# Tuning a two-helix minibinder against a flavin reductase

The target is a flavin reductase from Cupriavidus, and the starting design is a 69-residue minibinder. All structures and binding effects described here are predicted, and none has been measured.

Target sequence: MIPALAPLPYDTQACNDSGQDDPARAISHDGAARRALRDALGQFATGVTIVTAADADGQPVGVTINAFTSVSLAPPLLLWCLARSSGSLAALRAAPCHAINVLGSGQQALCRRFAARGADRFAGVDCRPGPFGTVLSGGTLAYFICRHHSVRVVGDHVIFVVEVVAYGSTPGAPLVFHAGGFEVPAP

Starting design: GLSKEERRRRAKAERDKRSNEFVRLLRQLLAIAAREGGEETEEYREKYRQLMKAFAKFFKAHRAYLAEQ

This is the structural model for those sequences.
Amino acid sequence: MIPALAPLPYDTQACNDSGQDDPARAISHDGAARRALRDALGQFATGVTIVTAADADGQPVGVTINAFTSVSLAPPLLLWCLARSSGSLAALRAAPCHAINVLGSGQQALCRRFAARGADRFAGVDCRPGPFGTVLSGGTLAYFICRHHSVRVVGDHVIFVVEVVAYGSTPGAPLVFHAGGFEVPAP
Amino acid sequence: GLSKEERRRRAKAERDKRSNEFVRLLRQLLAIAAREGGEETEEYREKYRQLMKAFAKFFKAHRAYLAEQ
């Protein structure tokens, strides 16, 4: 049996020492608590992806995502998550297909560009645009062309389960997200 | 008229139909592309044109499906 990774309460658990709920204190503690949770979650190293699609006008959209995993091989399903607050959500949901680009160690600048607010994300980017999503060049380790399988709002994120309809890969060193920063493995 | 539930079911069925036709054609295109020089053939260009027509229908059906949600 594999136990859940829920944190065990330490002596700081609120079952005894939190005498009452104070919404104003909870808001302040929620901010610090959320940062502490995010820091703990950041100890789980991940790769980095950029998810791209074409909007209704054929214009490319894309966003940096590290909340990505495989789900199934038969059928070939992947999962990725997007914050409900993302300005890209409407376009990515409305597009029936998208590309998931797995970033290589040399693509830190692309990673930051597609995570930043308001920039023209695709200007000057080495890529193969297309109606099913844009495949990024210049060190991308893998790409997956996907169609929607299902979409579900869960908490403050949206989970996209998608089916792979085409893919490609090229071996290389990955871009890694860990401890709130980007790392590259030693050669 | 059709009930809301029936409209949702029909929209989902139409999207799934168009999605499956799109994937079938994409697989055929990829098979052509896998041949040596395959992307430079008339067979590839014709299949690509068919694929883009199917994708337009899939896109439209997907938007109609979302509108019923």

The binder lays two helices across the target's strands and loops. On helix 1, Ser19 and Asn20 hydrogen-bond to target Arg147, while Phe22, Val23 and Leu26 cover a patch that includes target Cys97, Phe132 and Val165. On helix 2, Leu51 and Met52 lean on target Phe132, and Phe55, Phe58, Phe59 and His62 surround target Pro96. Each new design changes binder residues in the incumbent, the best design so far.

1. Phe59Tyr adds a hydroxyl to a ring resting on target Ala56 and Pro96. The result is a predicted gain, making this the incumbent. Tyr59 also reaches target Asp55 and Ala94 and hydrogen-bonds to the Ala56 backbone. The broader fit may help, though contacts shift elsewhere too.

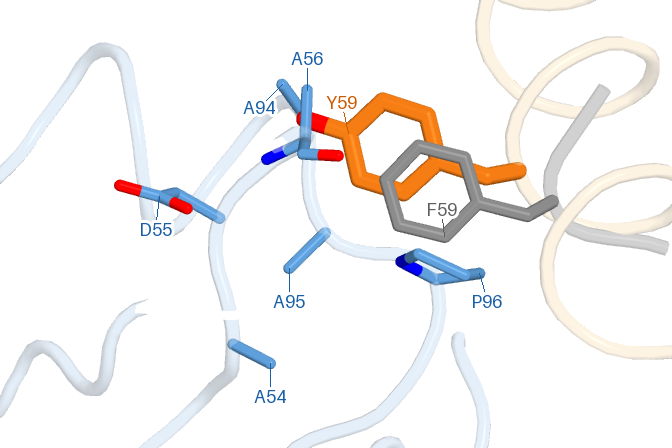
Phe59Tyr near target Asp55, Ala56 and Pro96, with the old side chain gray, the new one orange and target residues blue. The close-ups each come from a single predicted structure, whose polar contacts are dashed; the text counts only contacts that most of the models share.

2. Leu51Ile/Arg63Lys/Gln69Ser alters a leucine touching target Pro131, an arginine grazing target Ala94 and the free C-terminal residue. The calculation disfavors it. Ile51 only brushes target Phe132, and the other two make no lasting contact. Poorer packing by the beta-branched isoleucine is one possible cause.

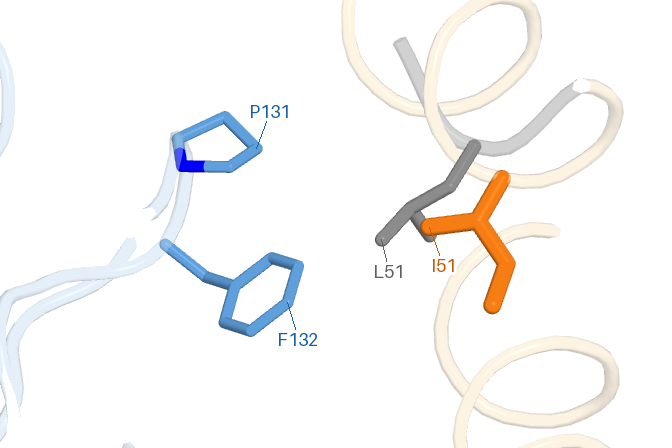
Leu51Ile beside target Pro131 and Phe132.

3. Ser19Asp/Leu26Phe/Tyr59His changes the partners of target Arg147, Phe132 and the Ala56 loop, respectively. A large predicted loss follows. The binder cannot be placed reliably, so contacts offer no explanation.

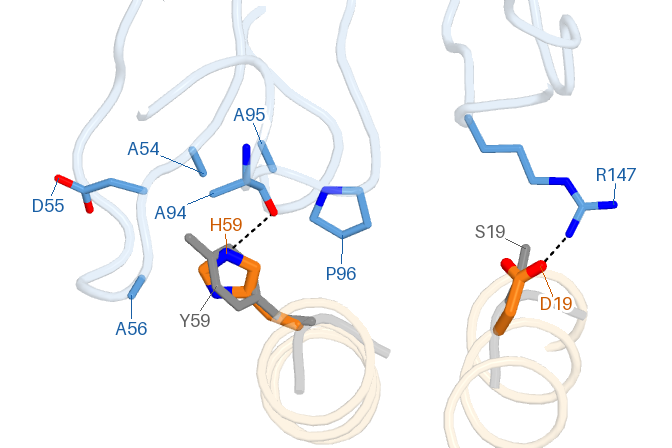
Tyr59His and Ser19Asp with target Ala56, Pro96 and Arg147.

4. Val23Asn/Phe55Asn/Leu66Thr replaces a valine on target Arg147 and Val165, a ring on target Pro96 and Pro131, and a leucine skimming target Arg93 and Ala94. The modelled interaction gets much weaker, and its geometry is uncertain. Losing so much hydrophobic surface at once is a plausible reason.

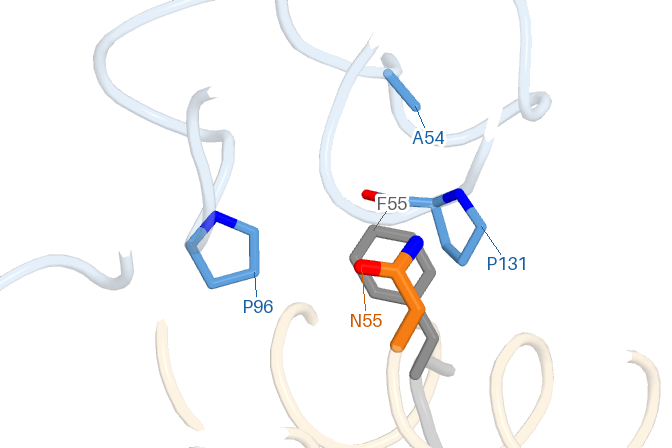
Phe55Asn, overlaid on the incumbent's pose, near target Ala54, Pro96 and Pro131.

5. Asn20Asp/His62Phe/Arg63Ala changes residues that hydrogen-bond to target Arg147, lie against target Pro96 and His148, and graze target Ala94, respectively. It is predicted to be beneficial, and all three changes join Tyr59 in the incumbent. Asp20 forms a salt bridge with Arg147, Phe62 extends its packing to target Ala94 and Ala95, and Ala63 stands clear. Charge pairing or fuller nonpolar contact could contribute.

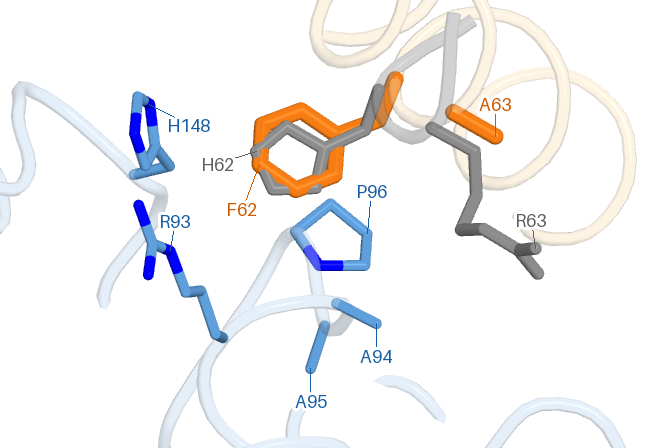
His62Phe and Arg63Ala near target Ala94, Ala95, Pro96 and His148.

6. Phe62Leu removes the ring spanning target Ala94, Ala95, Pro96 and His148. The predicted effect is neutral, so the incumbent stays. Leucine still touches Pro96 and His148, which may suffice, and binder Arg15 picks up contacts with target His148 and His149.

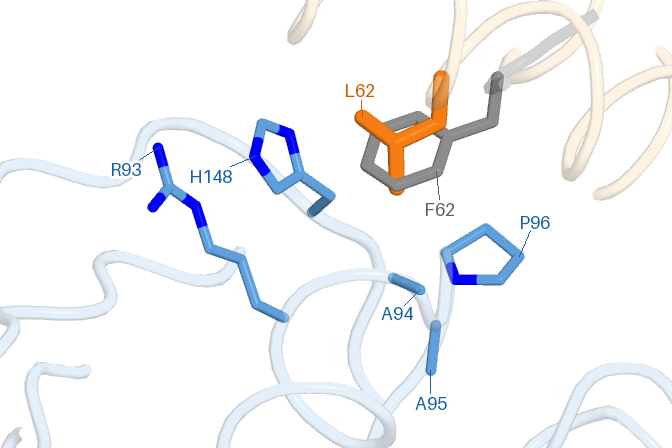
Phe62Leu near target Ala94, Pro96 and His148.

7. Ala34Arg puts a charge at a helix 1 position with no stable target contact. The calculation shows no real preference, and Ala34 remains. Arginine finds no partner either, probably because it lies outside the interface.

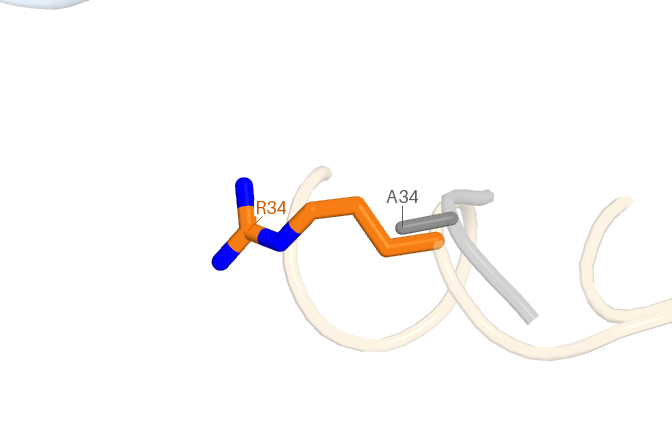
Ala34Arg, with no target residue close enough to draw.

8. Asp20Asn reverts the residue that forms a salt bridge with target Arg147. Modelled binding is about the same, and Asp20 stays. Asparagine's hydrogen bond to Arg147 apparently serves equally well, suggesting that design 5 owed more to its other changes.

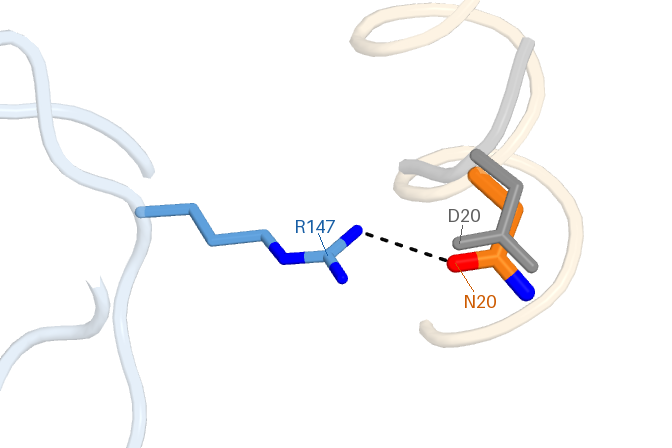
Asp20Asn beside target Arg147.

9. Phe55Pro replaces the helix 2 ring bridging target Pro96 and Pro131. It is predicted to be strongly deleterious. Proline reaches only Pro131, and binder Tyr59 moves its hydrogen bond from target Ala56 to Ala54. Lacking a backbone NH, proline probably distorts the helix as well as removing packing surface.

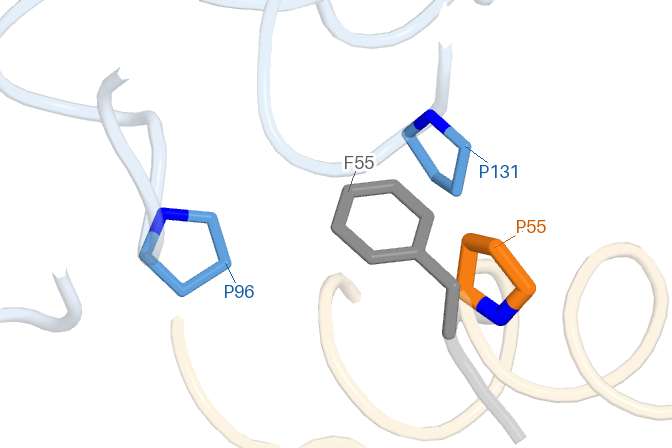
Phe55Pro with target Pro96 and Pro131.

10. Ser19Glu lengthens and charges a side chain hydrogen-bonded to target Arg147. The predicted loss is large. Glu19 forms a salt bridge with Arg147, but binder Asp20 and Val23 both lose their hold on that arginine. The new pairing seems to cost more than it brings.

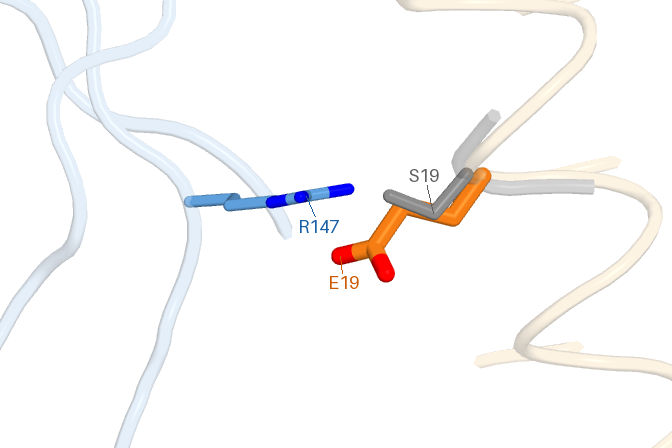
Ser19Glu beside target Arg147.

11. Leu26Tyr enlarges a helix 1 residue touching target Phe132. It is predicted to be neutral and is not kept. Tyrosine also reaches target Ile145 and Val165, but binder Arg27 loses its hydrogen bond to Val165, and binder Glu39 its salt bridge to target Arg128. These shifts may cancel.

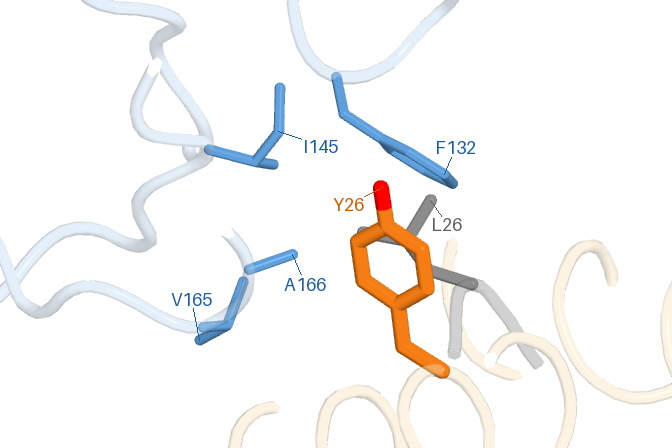
Leu26Tyr near target Phe132, Ile145 and Val165.

12. Tyr59Ile swaps out the ring that covers target Asp55, Ala56 and Pro96 and hydrogen-bonds to the Ala56 backbone. The modelled interaction gets weaker. Isoleucine touches only Pro96 and appears too short to reach the Ala56 loop.

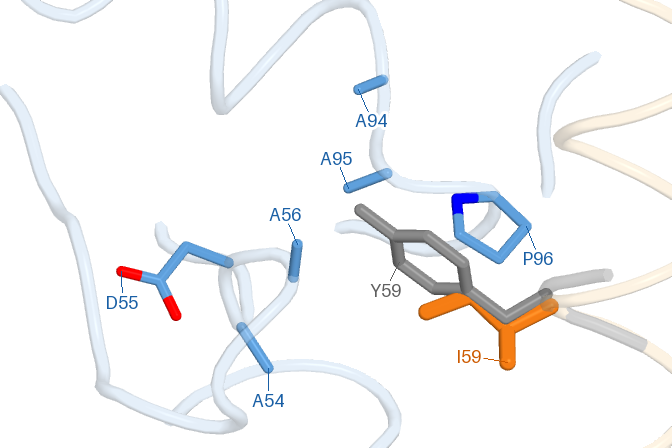
Tyr59Ile near target Asp55, Ala56 and Pro96.

13. Tyr59Phe removes just the hydroxyl bonded to target Ala56. Predicted binding hardly changes, and Tyr59 stays. Phenylalanine retains target Asp55, Ala56 and Pro96, so the ring seems to matter most here. The hydroxyl's benefit in design 1 may have depended on the surrounding sequence.

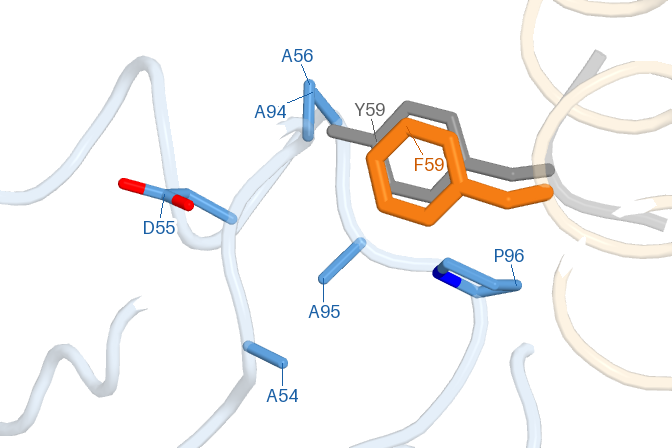
Tyr59Phe near target Asp55, Ala56 and Pro96.

14. Phe22Tyr adds a hydroxyl to the helix 1 ring nestled against target Cys97, Pro131 and Phe132. The calculation rates it level with the incumbent, which stands. Tyr22 hydrogen-bonds to the Phe132 backbone while binder Arg27 loses its bond to target Val165, possibly an even trade.

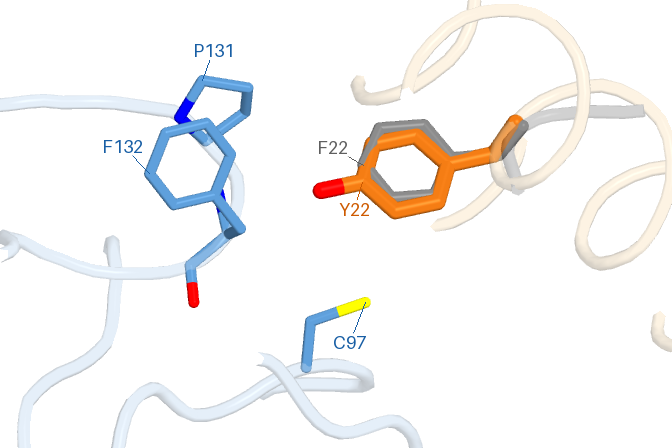
Phe22Tyr with target Cys97, Pro131 and Phe132.

15. Phe22Val/Val23Met/Arg27Ser changes that same ring, the valine on target Arg147 and Val165, and the arginine bonded to the Val165 backbone. The calculation strongly disfavors it and yields no dependable placement. Helix 1 may no longer match its patch, but no single change can be blamed.

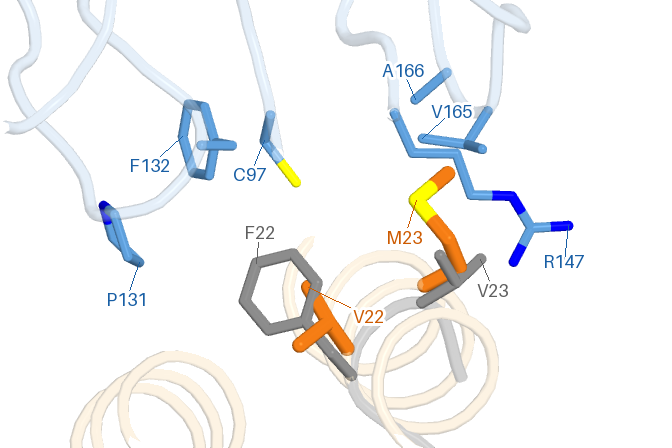
Val23Met and Phe22Val, overlaid on the incumbent's pose, near target Cys97, Phe132, Arg147 and Val165.

16. Ser19Arg/Phe55His/Phe58Leu alters the serine bonded to target Arg147 and two rings on target Pro96, which also touch target Pro131 and Cys97, respectively. It brings a large predicted loss, with no trustworthy model of the complex. Repulsion between the arginines or added polarity at position 55 could be responsible.

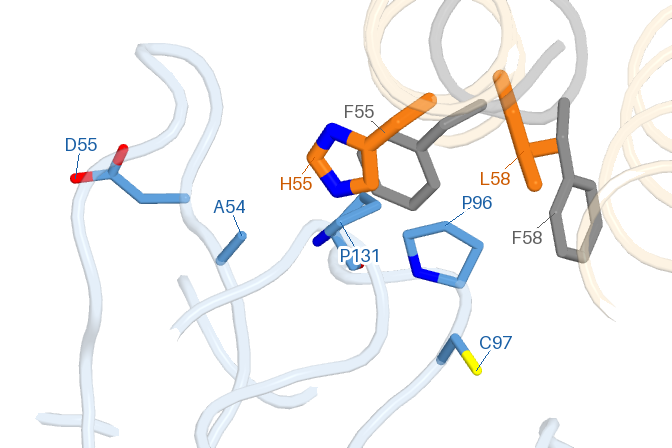
Phe55His and Phe58Leu near target Pro96, Cys97 and Pro131.

17. Phe58Leu alone trims the side chain lying on target Pro96 and Cys97. It is favored by the calculation and becomes the incumbent. Leu58 keeps only Pro96, while binder Phe55 gains target Ala54 and binder Tyr59 gains target Ala94. The smaller residue may let its neighbors settle closer, and the loss in design 16 probably involved the accompanying changes.

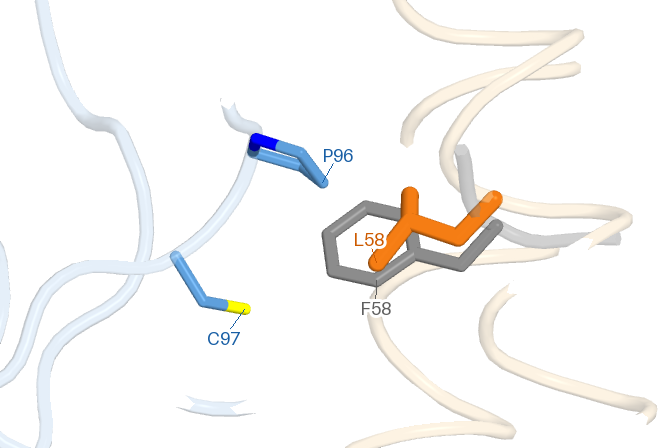
Phe58Leu beside target Pro96 and Cys97.

Design 17 is the best overall. It carries Asn20Asp/Phe58Leu/Tyr at 59/His62Phe/Arg63Ala and shows a large predicted gain over the start, with a confidently modelled interface.

Final design: GLSKEERRRRAKAERDKRSDEFVRLLRQLLAIAAREGGEETEEYREKYRQLMKAFAKLYKAFAAYLAEQ

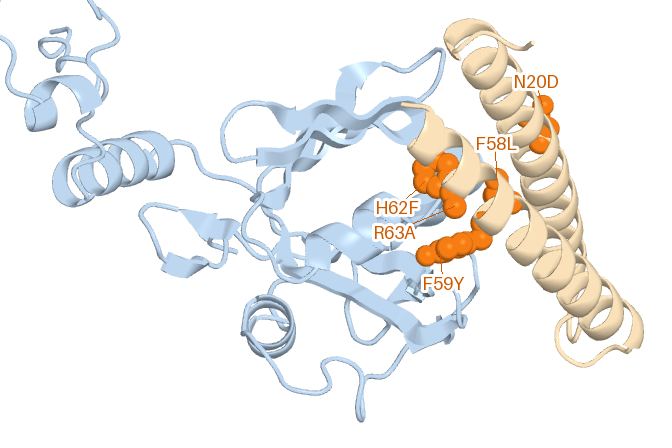
The final complex, with the target pale blue, the binder pale orange and side chains that differ from the start as orange spheres.

Against this target, the predictions favor a hydrophobic helix face around target Pro96. On the binder, that means phenylalanine at 55 bridging to target Pro131, leucine at 58, an aromatic ring at 59 reaching the target's Ala56 loop, and phenylalanine or leucine at 62. On helix 1, they favor a small serine at 19 and aspartate or asparagine at 20, sharing target Arg147. Position 22 accepts phenylalanine or tyrosine and position 26 leucine or tyrosine, while Val23 was never changed alone.

The predictions argue against proline at 55, glutamate at 19, isoleucine at 59, and making several hydrophobic contacts polar at once. They also suggest judging any new hydrogen bond or salt bridge by what it displaces.